# Reshaping a minibinder against a Gcp-like domain

The surface covered by this binder is largely helical: a stretch of leucine, methionine and phenylalanine side chains, mixed with small residues and bordered by charged ones. It belongs to a Gcp-like domain-containing protein from Candidatus Uhrbacteria. The structures and binding outcomes described here all came from computation, and none was measured.

Target sequence: MYLFLSAQDIQQLEVGFLDEQGYTAFFSSVPTPPEMFLFHVDRLMHEWKIEWKTILGVAVVVGPGSFTSTRLSVTMANGIAFARHIPIIGVENIERLSLSVLLSDRDWIPFFHAQKIETFVVPIYDRPPLITLKKIPV

Starting binder: SRKEKLAIFRDFVDILATLIEQKGSVVPKELKKDVKELEKVDFDNFTEEDAKELKEKLEKLAKKYGDKMGPNFALMADFVERLLQ

Predicted starting complex, target first:
């Protein structure tokens, strides 16, 4: 399964999973302070009977949104990806789509397969201006 | 790089410490102290023995703080273990 995390709103965590075929398997939105994010991820994984060893990749919404919640969710996702030796992708969710909509927005599997392990993501607020990124002008 | 990886760990600790400090008396004083001690880890001279000691400390903290706060320390311990590999 692929883990998806979004904390764009203050004191709110969205957690989702895609199966290996890229279909939405699970989703939940949880009111929580940021220091409790990982407790709720563990709780939901236990409820859904998902083991950490089976996670194939992590996606995290890098912004825009709550400064502190976004930063903690991103560093938590980077930490998970490194500790589990799995790819991580960053998702810019400018339109503020619910994670349930975002999970089915496109075929995510190729993005995980294109990512090198031990590549890390940064929150939108810590990035250089997009004009310095030559791959995708916005 | 090892420097980039240690920066991720430091970011996690620093953000967590800030959130816990902002909670004031809602959280135990012992938790504030334990997280503040993690902020003091010196990564400039961080050896593999330092990493092993830190991992063991983090595993003890994970057990100490149960299901709610323990997962934060467990993730940090797993992160440090990966650095040893």
């Amino acid at each position: 399964m692929y883990l998806f995390l979004s904390a764009q709103d203050i004191q709110q965590l969205e957690v989702g999973f895609l199966d290996e075929q890229g279909y939405t398997a699970f989703f939940s939105s949880v009111p929580t302070p940021p220091e409790m994010f990982l407790f709720h991820v563990d709780r939901l994984m236990h409820e859904w009977k998902i083991e950490w060893k089976t996670i194939l990749g992590v996606a995290v919404v890098v912004g825009p949104g709550s400064f502190t919640s976004t930063r903690l969710s991103v560093t938590m996702a980077n930490g998970i990806a490194f500790a589990r030796h799995i790819p991580i992708i960053g998702v810019e969710n400018i339109e503020r789509l619910s994670l349930s909509v975002l999970l089915s927005d496109r075929d995510w599997i190729p993005f995980f397969h294109a990512q090198k392990i031990e590549t890390f993501v940064v929150p939108i607020y810590d990035r250089p201006p997009l004009i310095t990124l030559k791959k995708i002008p916005v | 790089s090892r420097k980039e990886k240690l920066a991720i760990f430091r970011d996690f600790v620093d953000i967590l410490a800030t959130l816990i400090e902002q909670k004031g008396s809602v959280v135990p004083k012992e938790l504030k102290k334990d997280v503040k001690e993690l902020e003091k880890v010196d990564f400039d001279n961080f050896t593999e023995e330092d990493a092993k000691e830190l991992k063991e400390k983090l595993e003890k903290l994970a057990k100490k703080y149960g299901d709610k706060m323990g997962p934060n320390f467990a993730l940090m311990a797993d992160f440090v273990e990966r650095l040893l590999q």

The 85-residue minibinder met the target mainly through its helices 1 and 4. Each variant was made from, and compared with, the best design so far, called the parent.

## 1. I8->R + F12->N + I15->P + L19->F

Once I8->R + F12->N + I15->P + L19->F was in the sequence, predicted affinity was far lower. The variant could not be placed reliably on the target. In the parent, these helix 1 residues formed a hydrophobic stripe running from target F120 past L72 to P34. Adding charge, polarity and a helix-breaking proline probably disrupted it, though no single substitution could be blamed.

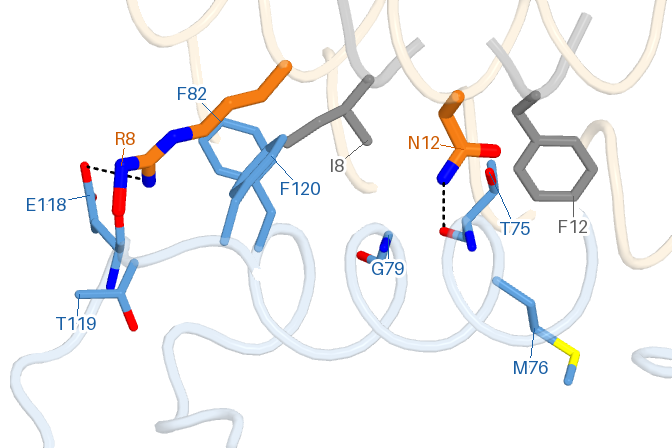
Binder I8->R and F12->N near target T75, M76 and F120, with old side chains gray, new ones orange and target residues blue. Only one of the repeated predictions is pictured each time, with dashes for its possible hydrogen bonds; the text follows the consensus of the predictions, so the two can differ.

## 2. I15->A + T18->D + I20->L + K23->R

The I15->A + T18->D + I20->L + K23->R mutant showed enhanced predicted binding. On helix 1, A15 still touched target R71 and L72 despite its smaller size. Positions 18 and 20 had lacked stable contacts; now D18 formed a salt bridge with target R71, and L20 rested against target E35. R23 kept the salt bridge to E35 and added packing, while binder Q22 gained a hydrogen bond to target T68.

These gains apparently outweighed losses at the start of the helix, including binder I8's backbone hydrogen bond to target T75. All four substitutions were carried into the new parent.

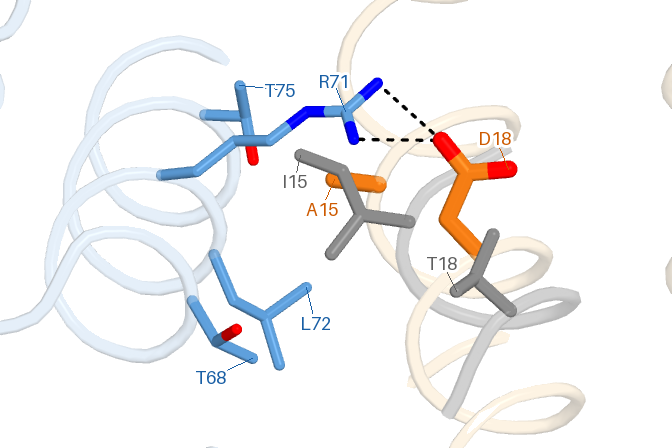
Binder I15->A and T18->D beside target T68, R71, L72 and T75.

## 3. F12->N + D18->Q + V27->Y + F79->Y

When the binder carried F12->N + D18->Q + V27->Y + F79->Y, its predicted affinity fell. F12 had covered target L72, T75 and M76, whereas N12 reached only T75. Q18 reduced the salt bridge with target R71 to a hydrogen bond. Loop residue Y27 gained a hydrogen bond to target E35, and Y79 on helix 4 kept its contacts, but this seemingly did not compensate.

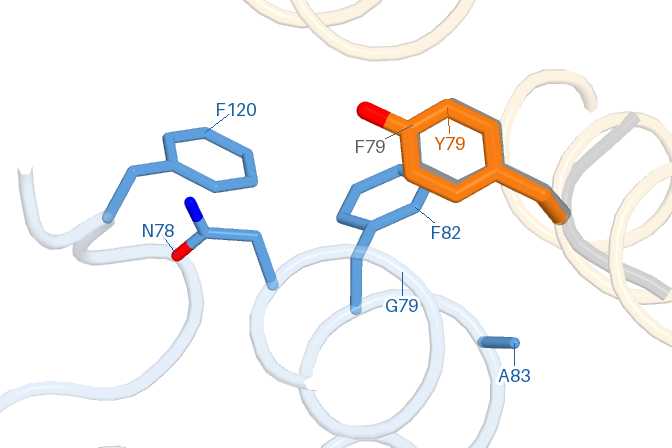
Binder F79->Y near target G79, F82 and A83.

## 4. A15->P + L83->M

Modelled binding, given A15->P + L83->M, dropped sharply. Both positions kept their target partners, R71 and L72 for P15 and F82 for M83. Nearby, however, binder D18 lost its salt bridge and F12 lost target L72. Proline cannot donate a backbone hydrogen bond, so distortion of helix 1 was a plausible cause.

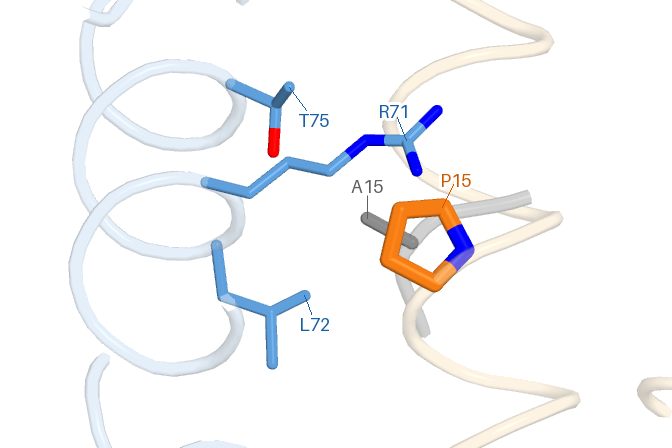
Binder A15->P facing target R71, L72 and T75.

## 5. F12->E + L20->F + R23->L + P71->Q

For F12->E + L20->F + R23->L + P71->Q, the affinity prediction pointed steeply down. The binder adopted a different pose. Its residues 20 and 23 left target E35 for G79 and W52, and residue 71 moved from target L38 to F120. E12 found a salt bridge with target R71, but placing charge on a hydrophobic patch and removing the E35 pairing probably undermined the original arrangement.

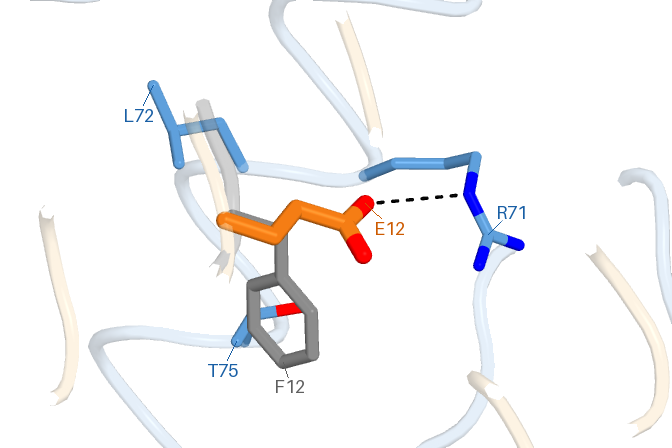
Binder F12->E near target R71, L72 and T75, with the parent laid onto the new pose.

## 6. F12->N + Q22->M

What F12->N + Q22->M did was greatly reduce predicted binding. N12 hydrogen-bonded to the backbone of target T75 but gave up the phenyl ring's contacts with L72 and M76. M22 still touched target T68, without glutamine's hydrogen bond. Other helix 1 contacts also disappeared, suggesting that one new polar bond was a poor exchange.

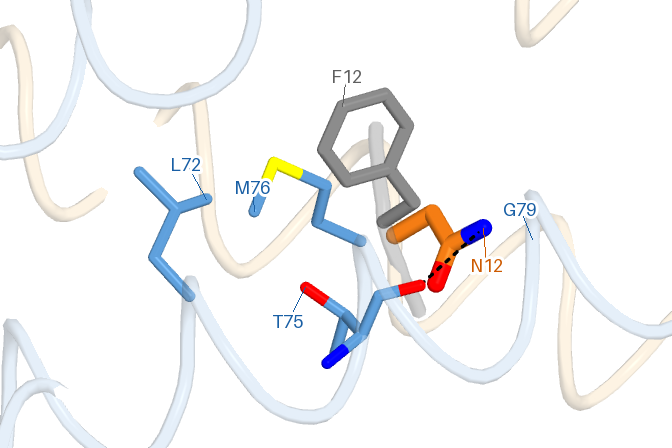
Binder F12->N beside target L72, T75 and M76.

## 7. A15->V + L16->V + P71->A + N72->S

With A15->V + L16->V + P71->A + N72->S in place, expected affinity was much lower. V15 and A71 kept their partners, but V16 no longer reached target E35, and S72 on helix 4 lost asparagine's hydrogen bond to the E35 backbone. Adjacent valines, which favor helices less than alanine and leucine do, may also have loosened helix 1.

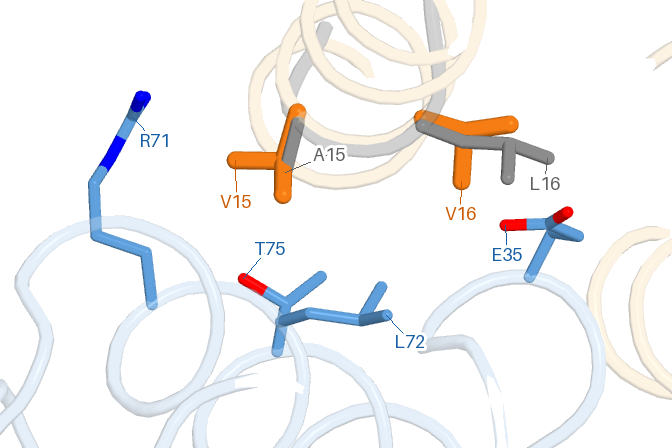
Binder A15->V and L16->V near target E35, R71 and L72.

## 8. I8->L + L16->D + R23->E + R82->K

The I8->L + L16->D + R23->E + R82->K mutant had severely diminished predicted binding. No dependable pose emerged. In the parent, L16 and R23 both contacted target E35, so making them acidic probably introduced repulsion where there had been packing and a salt bridge. The milder substitutions at positions 8 and 82 could not be judged separately.

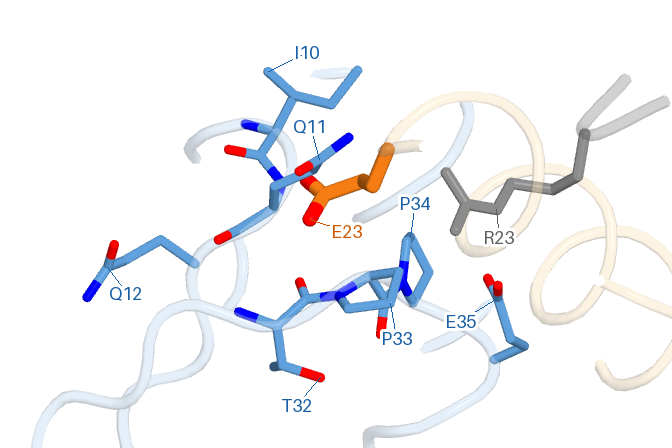
Binder R23->E near target P33, P34 and E35, with the variant laid onto the parent's pose.

## 9. K5->E + D11->R

When the binder carried K5->E + D11->R, its computed affinity fell a long way. K5, early in helix 1, had formed a salt bridge with target E118; E5 put a negative charge beside it instead. Position 11 made little contact before or after. Repulsion was a likely explanation, even though binder R82 picked up a salt bridge to E118.

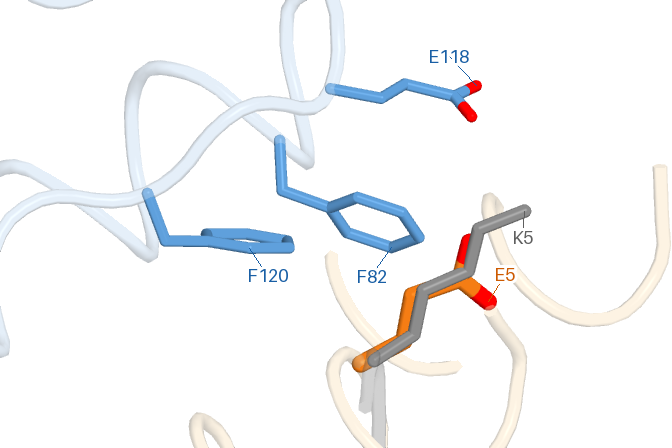
Binder K5->E beside target F82, E118 and F120.

## 10. A15->W + L16->I + K68->W + L75->K

Predicted binding, given A15->W + L16->I + K68->W + L75->K, dropped steeply. The complex had no trustworthy geometry. L75 on helix 4 had nestled against target L38, G79 and I80, a nonpolar setting ill suited to lysine. Tryptophan may also have crowded target R71 and L72 at position 15, or M36 and F39 at loop position 68.

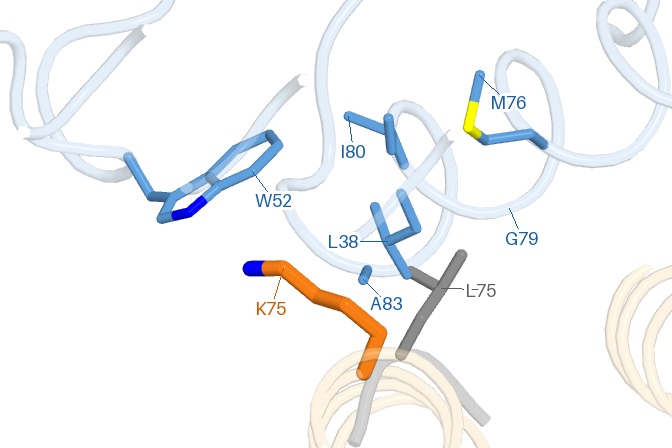
Binder L75->K near target L38, G79 and I80.

## 11. M69->Y + N72->V

For M69->Y + N72->V, the affinity prediction was essentially flat. On helix 4, position 69 switched from target E35 to M36, while V72 lost the hydrogen bond to the E35 backbone and only grazed target L38. That bond therefore seemed dispensable, at least alongside Y69. The parent was retained.

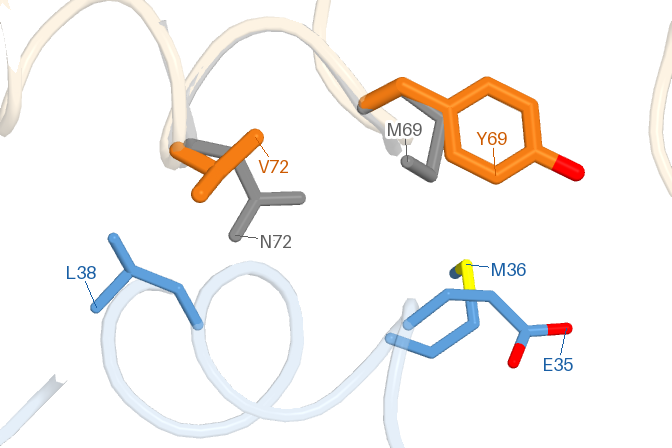
Binder M69->Y and N72->V beside target E35, M36 and L38.

## 12. L19->Y + N72->M

What L19->Y + N72->M did was reduce modelled binding. Y19 kept leucine's contacts with target P34, E35 and T68, adding L72 and a hydrogen bond to E35. M72 traded its hydrogen bond for packing against target L38 and M76. Yet binder F12 and A15 both lost target L72, so the added bulk may have displaced helix 1.

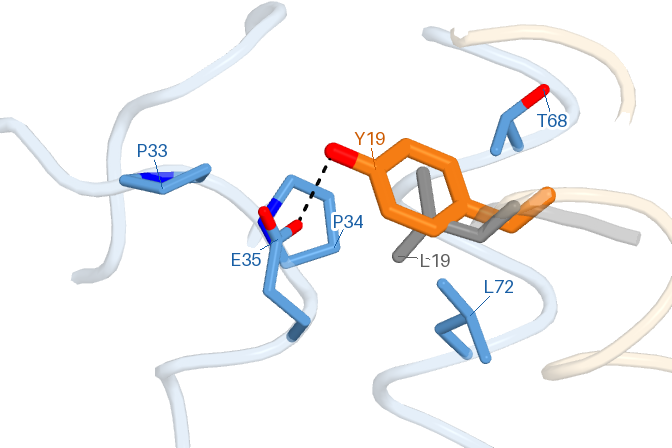
Binder L19->Y among target P34, E35, T68 and L72.

## 13. K5->M + D18->Q + L19->H + F79->H

Once K5->M + D18->Q + L19->H + F79->H was introduced, predicted affinity was lower. M5 and Q18 gave up the salt bridges to target E118 and R71, and H79 lost contact with target G79. H19, like tyrosine, reached target L72 and hydrogen-bonded to E35, but this apparently could not offset the losses.

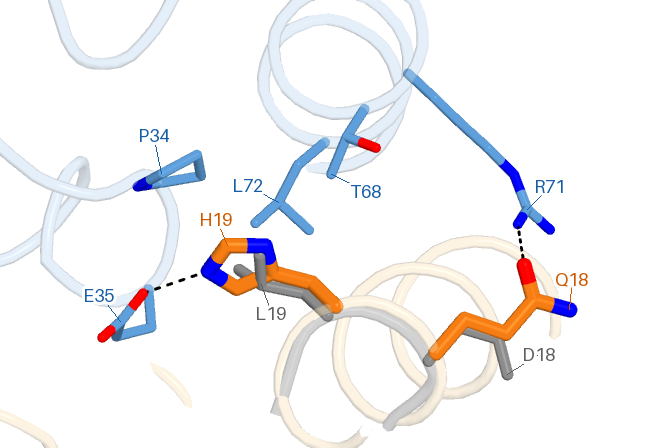
Binder L19->H and D18->Q near target E35, T68, R71 and L72.

## 14. I8->T + L19->F + R23->Y + D67->M

The I8->T + L19->F + R23->Y + D67->M mutant showed greatly diminished binding in the prediction. T8 and loop residue M67 kept their partners, and F19 added target L72. However, Y23 lost the salt bridge to target E35 and merely brushed I10, while binder L20 also lost E35. A weaker hold on that glutamate probably contributed.

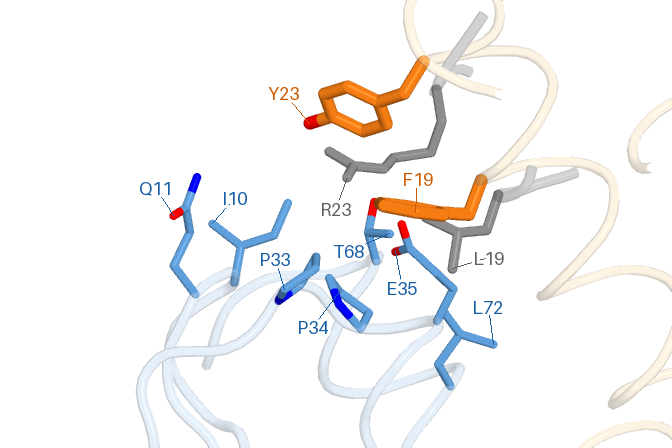
Binder L19->F and R23->Y near target I10, P34, E35 and L72.

## 15. M69->K + R82->Y

When the binder carried M69->K + R82->Y, its expected affinity fell drastically. The pose became uncertain. In the parent, these helix 4 residues had touched opposite edges of the site, M69 at target E35 and R82 at target F82 and H85. Those contacts did not explain so large a drop.

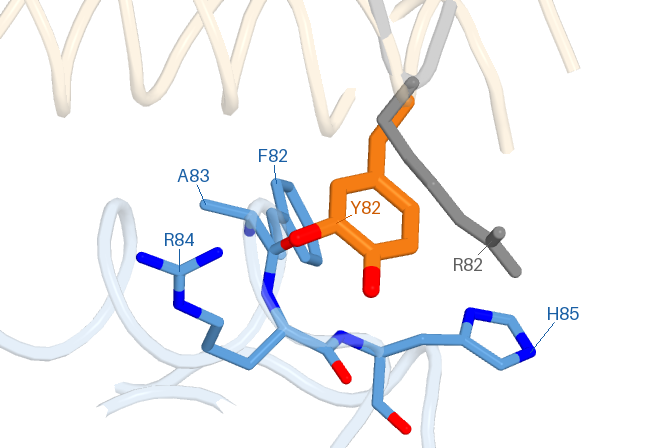
Binder R82->Y beside target F82, A83, R84 and H85.

## 16. D18->R + R82->Q

Computed binding, given D18->R + R82->Q, dropped. R18 replaced the acidic partner of target R71 with a like charge and made almost no contact, although binder D14 took up a salt bridge there. Q82 kept target F82 but exchanged H85 for A83. As with both Q18 variants, the result suggested that an acid suited position 18.

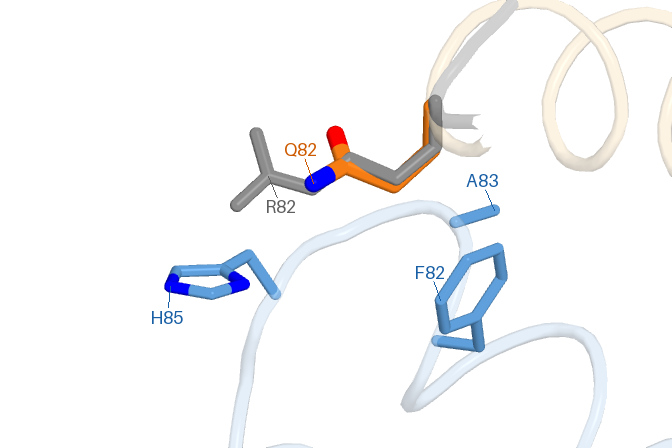
Binder R82->Q near target F82, A83 and H85.

## 17. L19->G + R23->W

For L19->G + R23->W, the affinity prediction pointed down. Without a side chain, G19 lost target P34 and scarcely met E35 or T68; glycine also tends to destabilize helices. W23 lay against target I10, P34 and T68, but that packing apparently did not make up for the missing leucine and the lost salt bridge to E35.

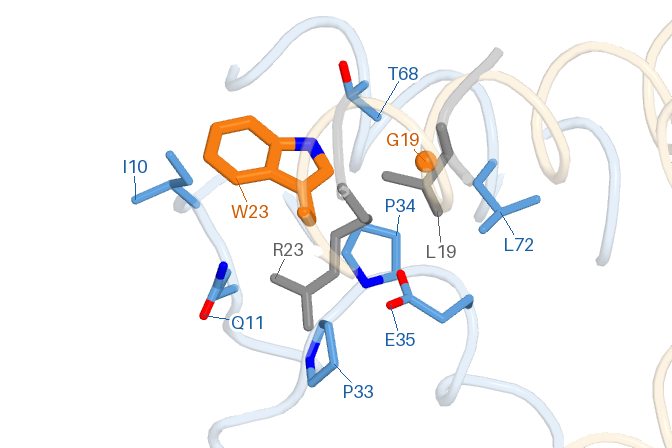
Binder L19->G and R23->W among target I10, P34, E35 and T68.

## 18. I8->V + L19->V

What I8->V + L19->V did was boost predicted binding. V8 still contacted target N78 and F120. V19 kept target P34, E35 and T68 and added L72, while binder R23 gained target P33. The smaller hydrophobic side chains may have let helix 1 sit closer, though neither was tested alone. Both were kept.

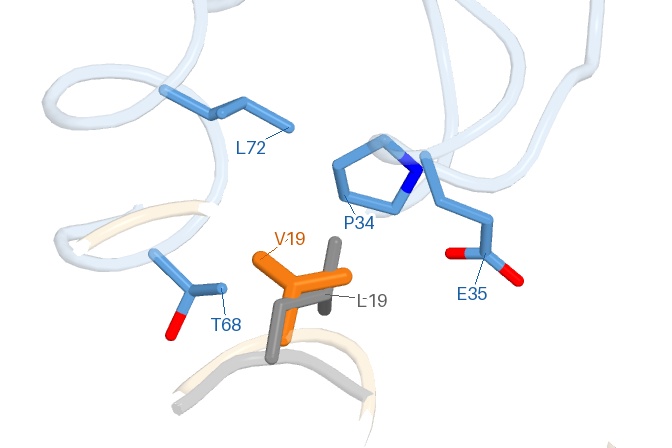
Binder L19->V among target P34, E35, T68 and L72.

## The resulting design

Variant 18 was the best overall, with a confidently modelled interface and better predicted binding than the start. It carried I8->V + I15->A + T18->D + L19->V + I20->L + K23->R, all on helix 1.

Final binder: SRKEKLAVFRDFVDALADVLEQRGSVVPKELKKDVKELEKVDFDNFTEEDAKELKEKLEKLAKKYGDKMGPNFALMADFVERLLQ

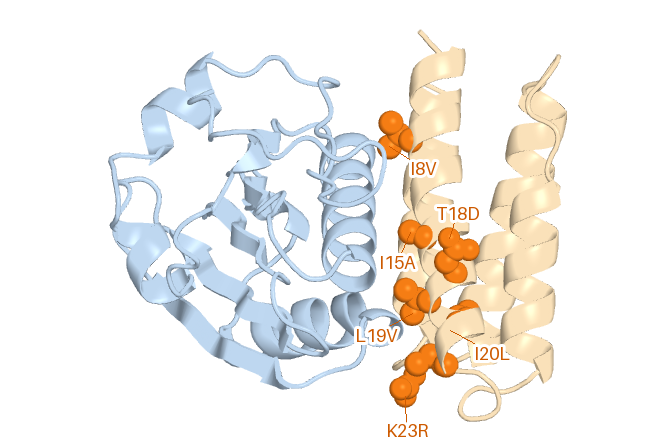
The final complex, with the target pale blue, the binder pale orange and the side chains that differ from the start as orange spheres.

## What this target wants from a binder

The predictions favored a hydrophobic stripe on helix 1: phenylalanine at position 12 over target L72, T75 and M76, with compact side chains at 8, 15 and 19 and leucines at 16 and 20. Around it they favored complementary charges, with binder K5 at target E118, D18 at R71 and R23 at E35, plus a hydrogen bond from Q22 to target T68.

On helix 4, the best design kept L75 against target L38, G79 and I80, F79 and L83 against target F82, and R82 against target F82 and H85. Binder D78, never varied, paired with target R84. Positions 69 and 72 tolerated one joint replacement.

The predictions disfavored proline at 15, polar residues at 12, rings or glycine at 19, lysine at 75, and like charges facing target E35, R71 or E118. Because substitutions always came in groups, these preferences remain inferences about individual positions.